# Substitutions in a nanobody against a bacterial cyclase

The target is a bacterial cyclase, possibly a single domain of it: MARIFLTHKVKDYDEWKEGYDADGERRQAAGLIEGGHFHSSDDRNSFLIVWDTEIGIDETTAMVTGMMADEELAKLMEEAGVLEKPEFWVA

The starting nanobody, numbered sequentially along its chain: QVQLQESGGGLVQPGGSLRLSCAASGRIFRINIMSWFRQAPGKEREFVAVAIRAGDRTFYADSVQGRFTVSRDDAKNTVYLQMNSLKPEDTAVYYCAILQRDPSGNILEYWGQGTQVTVSA

Predicted starting complex, target first:
């Protein structure tokens, strides 16, 4: 099992969340288990996403690294209001 | 290896405050993430707060937002959790955890043994 910590900053969390929730089947197919969204005290639009996976750390890291390099996903995130390239950690 | 020692737990009345500390010692390189989790009896461990070294960023679970403050002192390899306006629902064993990168680039996670917080009249 592994855990993904990923930071996001978006234009509007509630609007971003609608798109996120609509993408649930794709996330499930990728093996991402919802761990929650955790907000900055000063800015609800700055938050941490946590996912769990049943695969190991190396496989999880490769999956997330591939997602961050995907240009089509990057365009979708920009359209969804993501303002910065996410940083992530896998443990 | 790395050892984590939590302290500051105890019994407090509703509305009270506690400050938890967690000091990391041993083979410390550069701690990326310092986190607090908690586990109530019969429940799964849940995330409470995290302090990320990059950008001095902190994040909180909705249930503690506005009441808890996480901070870190990197010179002492210590993370703190200031808990205000405590509620009976906050009763749990609180664990700290850290993520660091060793010189070979591996990311390693370490957990403390936990400290009990009890909020009861």
């Amino acid at each position: 099992m592994a855990r993904i910590f990923l930071t996001h900053k978006v234009k509007d969390y509630d609007e971003w969340k609608e798109g996120y929730d609509a993408d649930g089947e794709r996330r499930q197919a990728a093996g991402l288990i919802e761990g929650g969204h955790f907000h900055s005290s000063d800015d609800r639009n700055s938050f941490l996403i946590v996912w769990d996976t049943e695969i190991g750390i190396d496989e999880t890291t490769a999956m997330v690294t591939g997602m961050m390099a995907d240009e089509e996903l990057a365009k979708l995130m920009e359209e969804a209001g993501v303002l910065e390239k996410p940083e992530f950690w896998v443990a | 290896q790395v050892q984590l020692q939590e302290s500051g737990g105890g019994l407090v009345q509703p509305g009270g405050s506690l400050r938890l500390s967690c000091a990391a010692s041993g083979r410390i390189f550069r701690i990326n993430i310092m986190s607090w989790f908690r586990q109530a009896p019969g429940k799964e461990r849940e995330f409470v707060a995290v302090a990320i070294r990059a950008g001095d960023r902190t994040f909180y679970a909705d249930s503690v937002q506005g009441r808890f403050t996480v901070s870190r002192d990197d010179a002492k390899n210590t993370v703190y959790l200031q808990m205000n306006s405590l509620k009976p629902e906050d009763t749990a064993v609180y664990y700290c955890a850290i993520l660091q990168r060793d010189p070979s680039g591996n990311i390693l996670e370490y957990w403390g043994q936990g400290t009990q917080v009890t909020v009861s009249a």

All structures and outcomes here come from computational prediction, and none has been tested by experiment.

## Step 1: A54S

What happens when the binder's A54, in CDR2, becomes serine?

A54S brings a predicted gain and becomes the running best. Alanine only grazes the target's E87, whereas serine forms a hydrogen bond with it. The likely benefit is that a hydroxyl gives this acidic residue a partner while adding very little bulk.

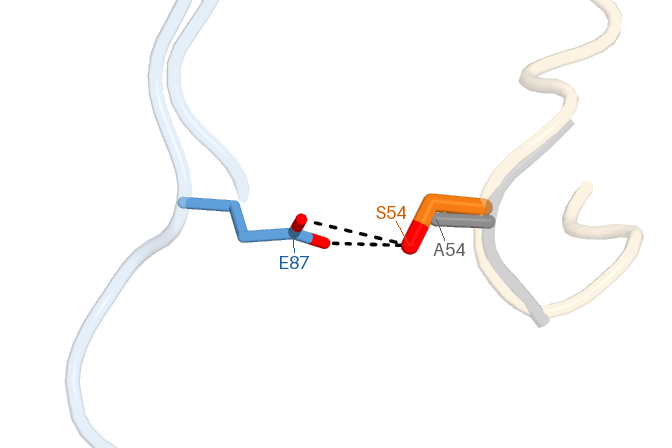
A54S beside the target's E87, with the old side chain in gray, the new one in orange and the target in blue. Here and below, any dashes link polar atoms that lie close in one sampled model; the description keeps to bonds found in a majority of the models.

## Step 2: I107R

How does arginine fare in place of the binder's I107, in CDR3?

The result is a large predicted loss, so isoleucine stays. I107 lightly touches the target's V90 and A91, while arginine brushes I57, T61 and V90 without forming a salt bridge. Elsewhere, the binder's Q65 gains a hydrogen bond to the target's S40 backbone, but binder D62 loses its salt bridge with target R44, and binder L99 leaves target F5. A long, charged side chain beside nonpolar residues may unsettle the wider fit.

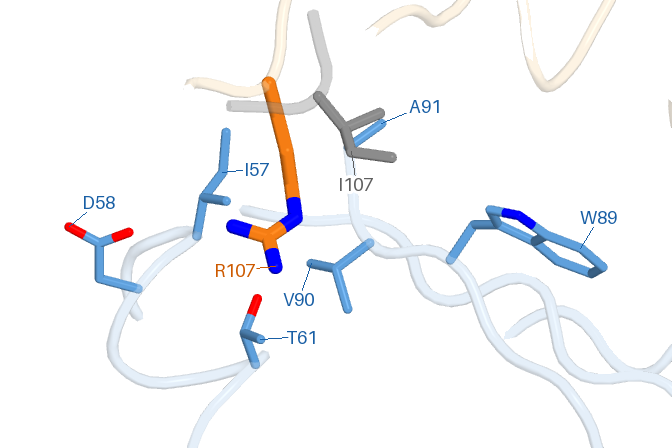
I107R with the target's I57, D58, T61, W89, V90 and A91.

## Step 3: L99F

What does phenylalanine do at the binder's position 99, in CDR3?

L99F is predicted to be very harmful and is dropped. Leucine and phenylalanine each rest against the target's F5 and A91, so the contacts alone do not explain the outcome. One possibility is that the rigid ring needs more room than this site offers.

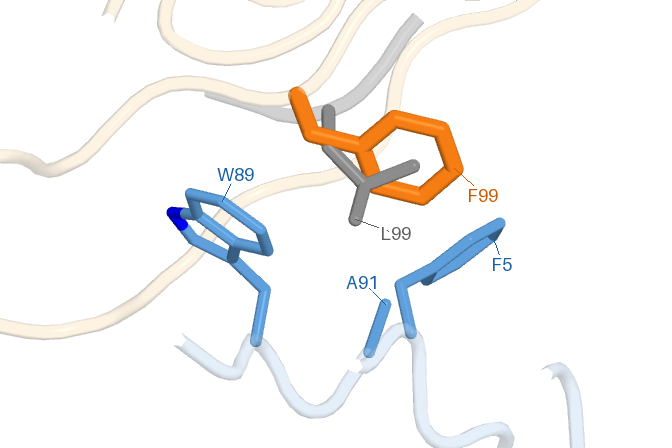
L99F with the target's F5, W89 and A91.

## Step 4: E109Q

What follows if the binder's E109, in CDR3, becomes glutamine?

A predicted loss follows, and glutamate is retained. E109 forms a salt bridge with the target's R3, whereas glutamine merely skims A91. The bridge between binder D62 and target R44 also disappears. Glutamine has nearly the shape of glutamate but no charge, which suggests that the ion pair with R3 matters.

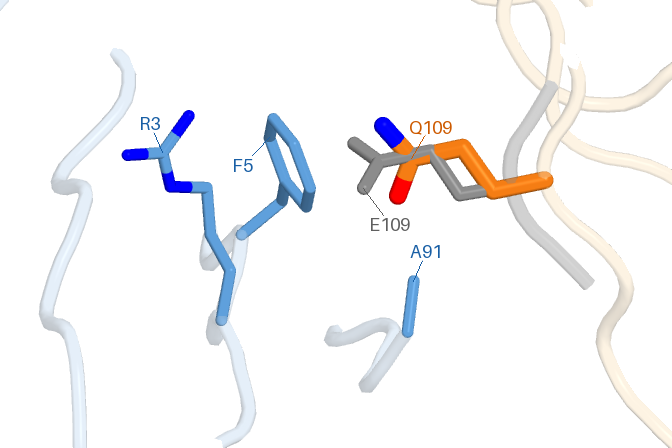
E109Q with the target's R3, F5 and A91.

## Step 5: I107L

How does leucine compare with isoleucine at the binder's position 107?

The swap is predicted to be neutral, leaving the running best unchanged. Where isoleucine grazes the target's V90 and A91, leucine packs against them and W89. Binder F47 also meets target F5, and binder V50 meets target L48. The site seems to accept either aliphatic shape, and additional contacts do not necessarily make a better design.

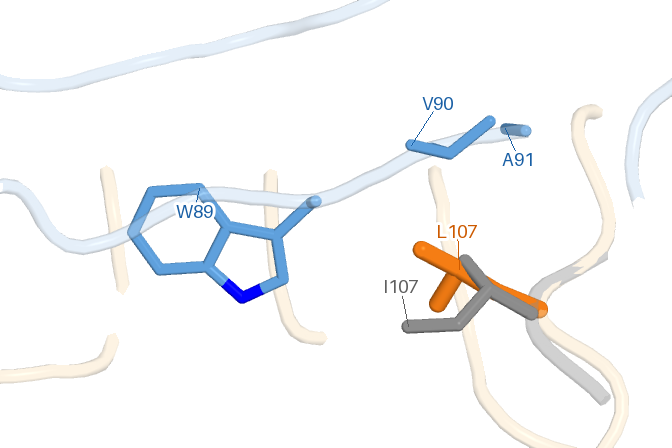
I107L with the target's W89, V90 and A91.

## Step 6: F59L

What is the effect of replacing the binder's F59, in CDR2, with leucine?

This substitution causes a large predicted loss and is discarded. Phenylalanine lies against the target's T7, F38, H39, S40, S46, F47 and L48. With leucine, the complex cannot be modelled with confidence, so its new contacts are unknown. A smaller, branched side chain probably cannot cover this broad patch as a flat ring does.

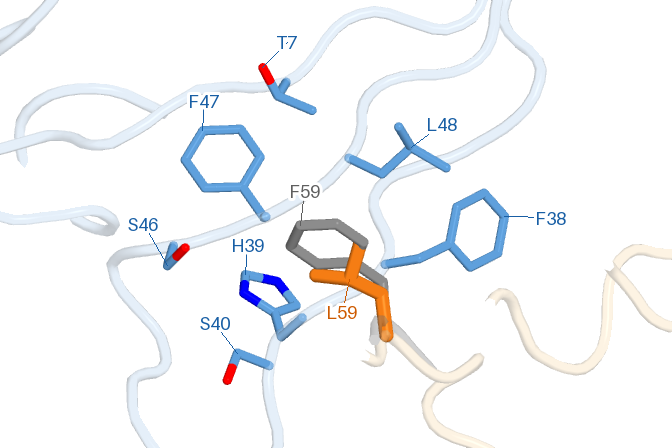
F59L with the target's T7, F38, H39, S40, S46, F47 and L48.

## Step 7: L99W

How does the design respond to tryptophan at the binder's position 99?

L99W is predicted to be very harmful, and leucine remains. Tryptophan keeps leucine's contact with the target's A91 but trades F5 for W89. Taken with L99F, this suggests that the site has too little space for an aromatic side chain, even though its neighbors are hydrophobic.

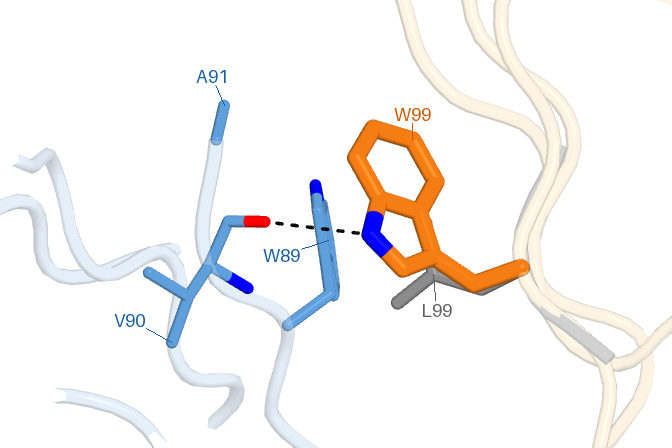
L99W with the target's W89, V90 and A91, the old binder being overlaid on the new pose.

## Step 8: N32I

What happens when the binder's N32, in CDR1, becomes isoleucine?

The design shows a predicted gain, and N32I joins A54S in the running best. Asparagine already lies against the target's W89, and isoleucine does the same, but a hydrocarbon side chain plausibly suits the indole ring better than a polar amide. The binder's I107 now also reaches W89, and its Q65 forms a hydrogen bond to the target's S40 backbone. These changes may contribute too.

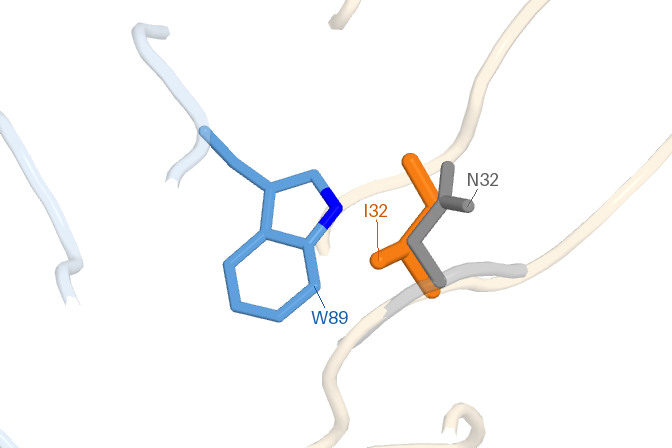
N32I beside the target's W89.

## Step 9: L99V

What does valine do at the binder's position 99?

L99V is predicted to be helpful and is carried forward with N32I/A54S. Valine touches the target's F5 and A91, just as leucine does. Binder F47 gains contact with target R3, while binder Q65 leaves target S41 and binder I107 leaves target W89. Given the predicted losses with phenylalanine and tryptophan, a reasonable inference is that a compact hydrophobic residue lets the surfaces settle together more comfortably.

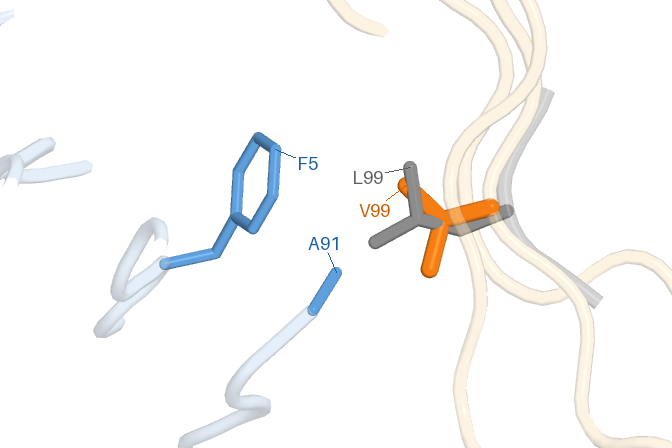
L99V with the target's F5 and A91.

## Step 10: R30S

What comes of changing the binder's R30, in CDR1, to serine?

Essentially no change is predicted, and the running best keeps arginine. Neither residue makes a consistent contact with the target. That probably explains why removing a positive charge and most of the side chain matters so little here.

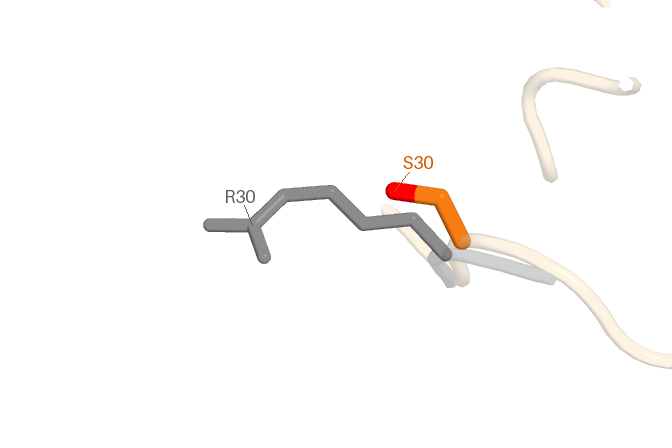
R30S, with no target residue near enough to be drawn.

## Step 11: F29Y

How does tyrosine fare in place of the binder's F29, also in CDR1?

F29Y is predicted to be harmless but offers no advantage, so it is not adopted. Neither ring engages the target consistently. Tyrosine preserves the aromatic shape, and its added hydroxyl appears to have no partner across the interface.

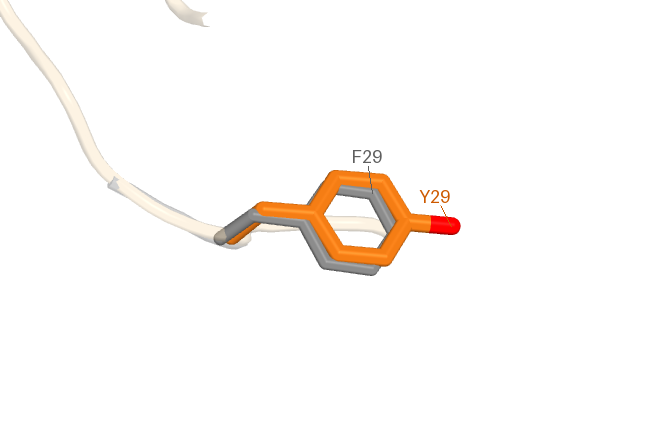
F29Y, with no target residue within drawing distance.

## Step 12: E109D

What is the effect of aspartate at the binder's position 109?

E109D produces a large predicted loss and is set aside. The salt bridge to the target's R3 disappears, leaving only a glancing contact with A91, although binder Q65 regains contact with target S41. Aspartate keeps the charge but is one methylene shorter. Together with E109Q, this implies that pairing with R3 takes the reach of glutamate as well as its charge.

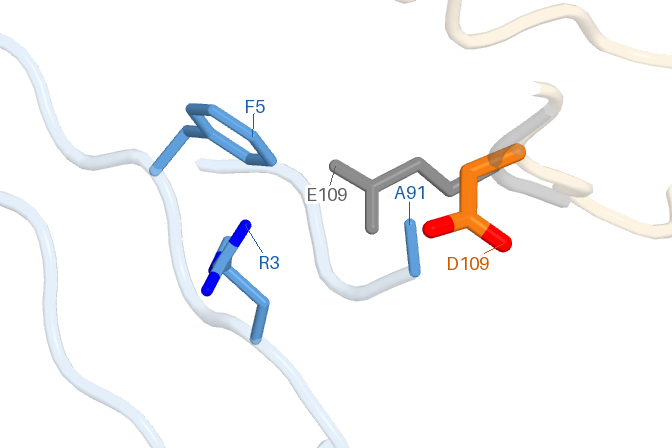
E109D with the target's R3, F5 and A91.

## Step 13: I52V

What happens when the binder's I52, in CDR2, becomes valine?

The predicted outcome is about the same, and isoleucine stays in the running best. Either residue rests on the target's W89. Valine retains the branched, nonpolar character of isoleucine, so the extra carbon seems dispensable.

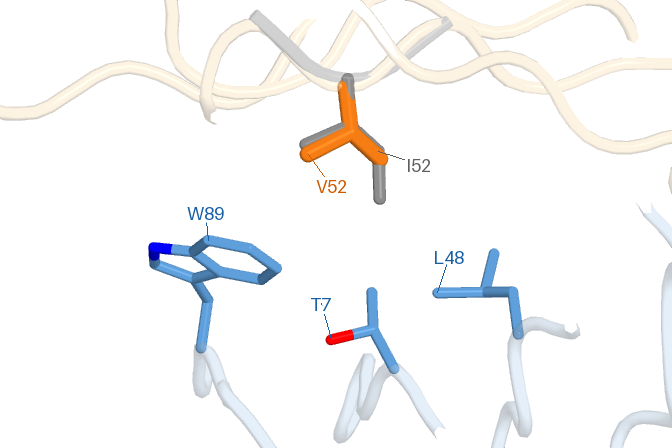
I52V with the target's T7, L48 and W89.

## Step 14: I33M

How does methionine compare with the binder's I33, in CDR1?

I33M is predicted to be harmful and is not kept. Methionine preserves the packing on the target's F5 and W89, but the binder's framework residue F47 loses contact with the target's R3, F5 and V50. The longer, more flexible side chain may shift the binder enough to loosen that neighboring patch.

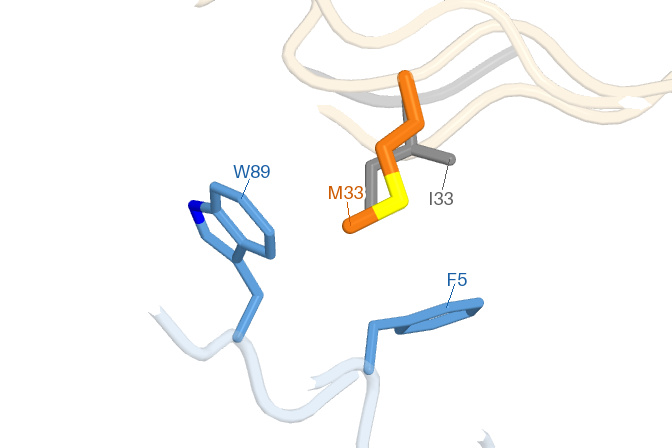
I33M with the target's F5 and W89.

## Step 15: I33W

What does tryptophan do at the binder's position 33?

It brings a large predicted loss, so I33 remains. Isoleucine fits against the target's F5 and W89, whereas the tryptophan variant yields no reliable binding arrangement from which to read contacts. Crowding is a plausible cause, and the methionine result is also consistent with a site that prefers a compact, branched residue.

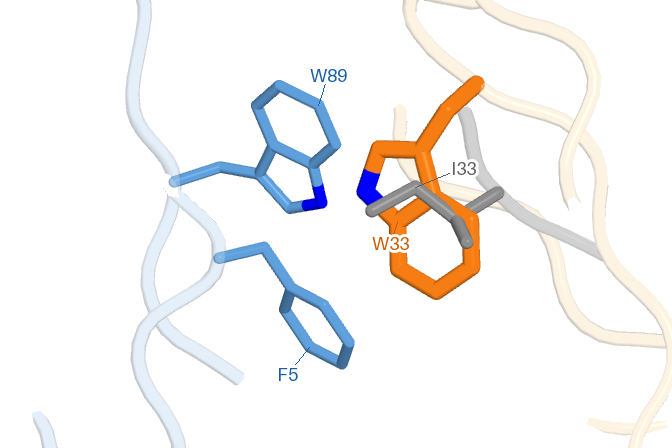
I33W with the target's F5 and W89.

## Step 16: F59M

How does the design respond to methionine at the binder's position 59?

The outcome is a predicted loss, and phenylalanine is retained. In the running best, F59 contacts the target's T7, F38, H39, F47 and L48. Methionine gives up T7, keeps the others and adds S40 and S46. Binder Q65 moves its hydrogen bond from the backbone of target S40 to that of H39 and also touches S41. As with leucine, hydrophobicity alone seems insufficient to replace the broad aromatic ring.

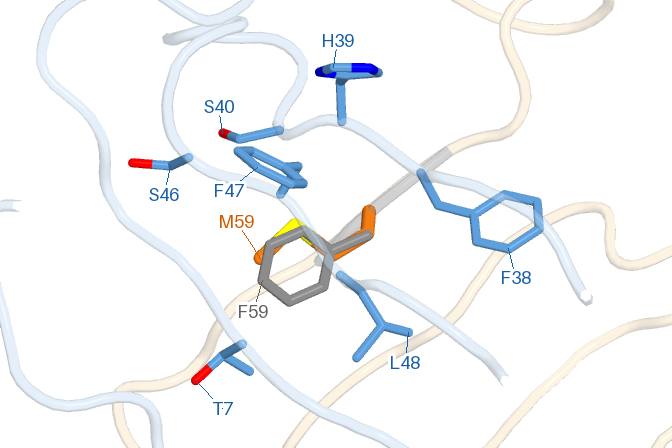
F59M with the target's T7, F38, H39, S40, S46, F47 and L48.

## Step 17: T58E

What follows if the binder's T58, in CDR2, becomes glutamate?

T58E is predicted to be neutral and is not carried forward. Threonine and glutamate alike make only faint contact with the target's H39, S40 and S41. The new charge forms no salt bridge with the target, and this position appears to contribute little despite being next to the binder's F59.

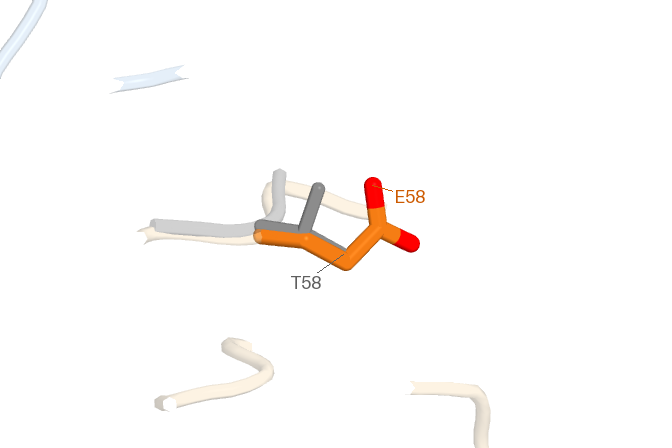
T58E, with no target residue close enough to appear.

## The resulting design

The best design overall is N32I/A54S/L99V, which shows a large predicted gain over the starting nanobody and has a confidently modelled interface.

Its sequence is: QVQLQESGGGLVQPGGSLRLSCAASGRIFRIIIMSWFRQAPGKEREFVAVAIRSGDRTFYADSVQGRFTVSRDDAKNTVYLQMNSLKPEDTAVYYCAIVQRDPSGNILEYWGQGTQVTVSA

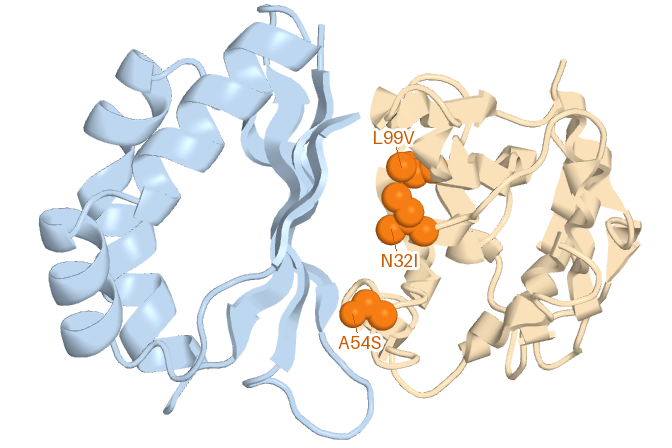
The whole final complex, with the target in pale blue, the binder in pale orange and the side chains changed by N32I/A54S/L99V as orange spheres.

## What this target wants from a binder

The predictions favor compact hydrophobic side chains against the target's strand residues F5, W89, V90 and A91. On the binder, that means isoleucine at 32 and 33, valine at 99, and isoleucine or leucine at 107, with isoleucine or valine serving about equally at 52. The broader patch around the target's F38, H39 and L48 favors the aromatic ring of binder F59.

Among polar contacts, the predictions favor binder S54 for its hydrogen bond to target E87, and binder E109 for its salt bridge to target R3. The final model also pairs binder R57 with target E87 and binder D62 with target R44. Binder F47 rests on the target's R3, F5, F38 and V50, and binder Y60 forms a backbone hydrogen bond with target H39. These supporting positions are not varied here, so their side-chain preferences remain open.

The predictions disfavor aromatic bulk at binder positions 33 and 99, methionine at 33, leucine or methionine at 59, arginine at 107, and a shorter or uncharged replacement for E109. Binder positions 29, 30 and 58 tolerate the substitutions tried, but every predicted gain comes from adjusting the size or polarity of a residue already touching the target.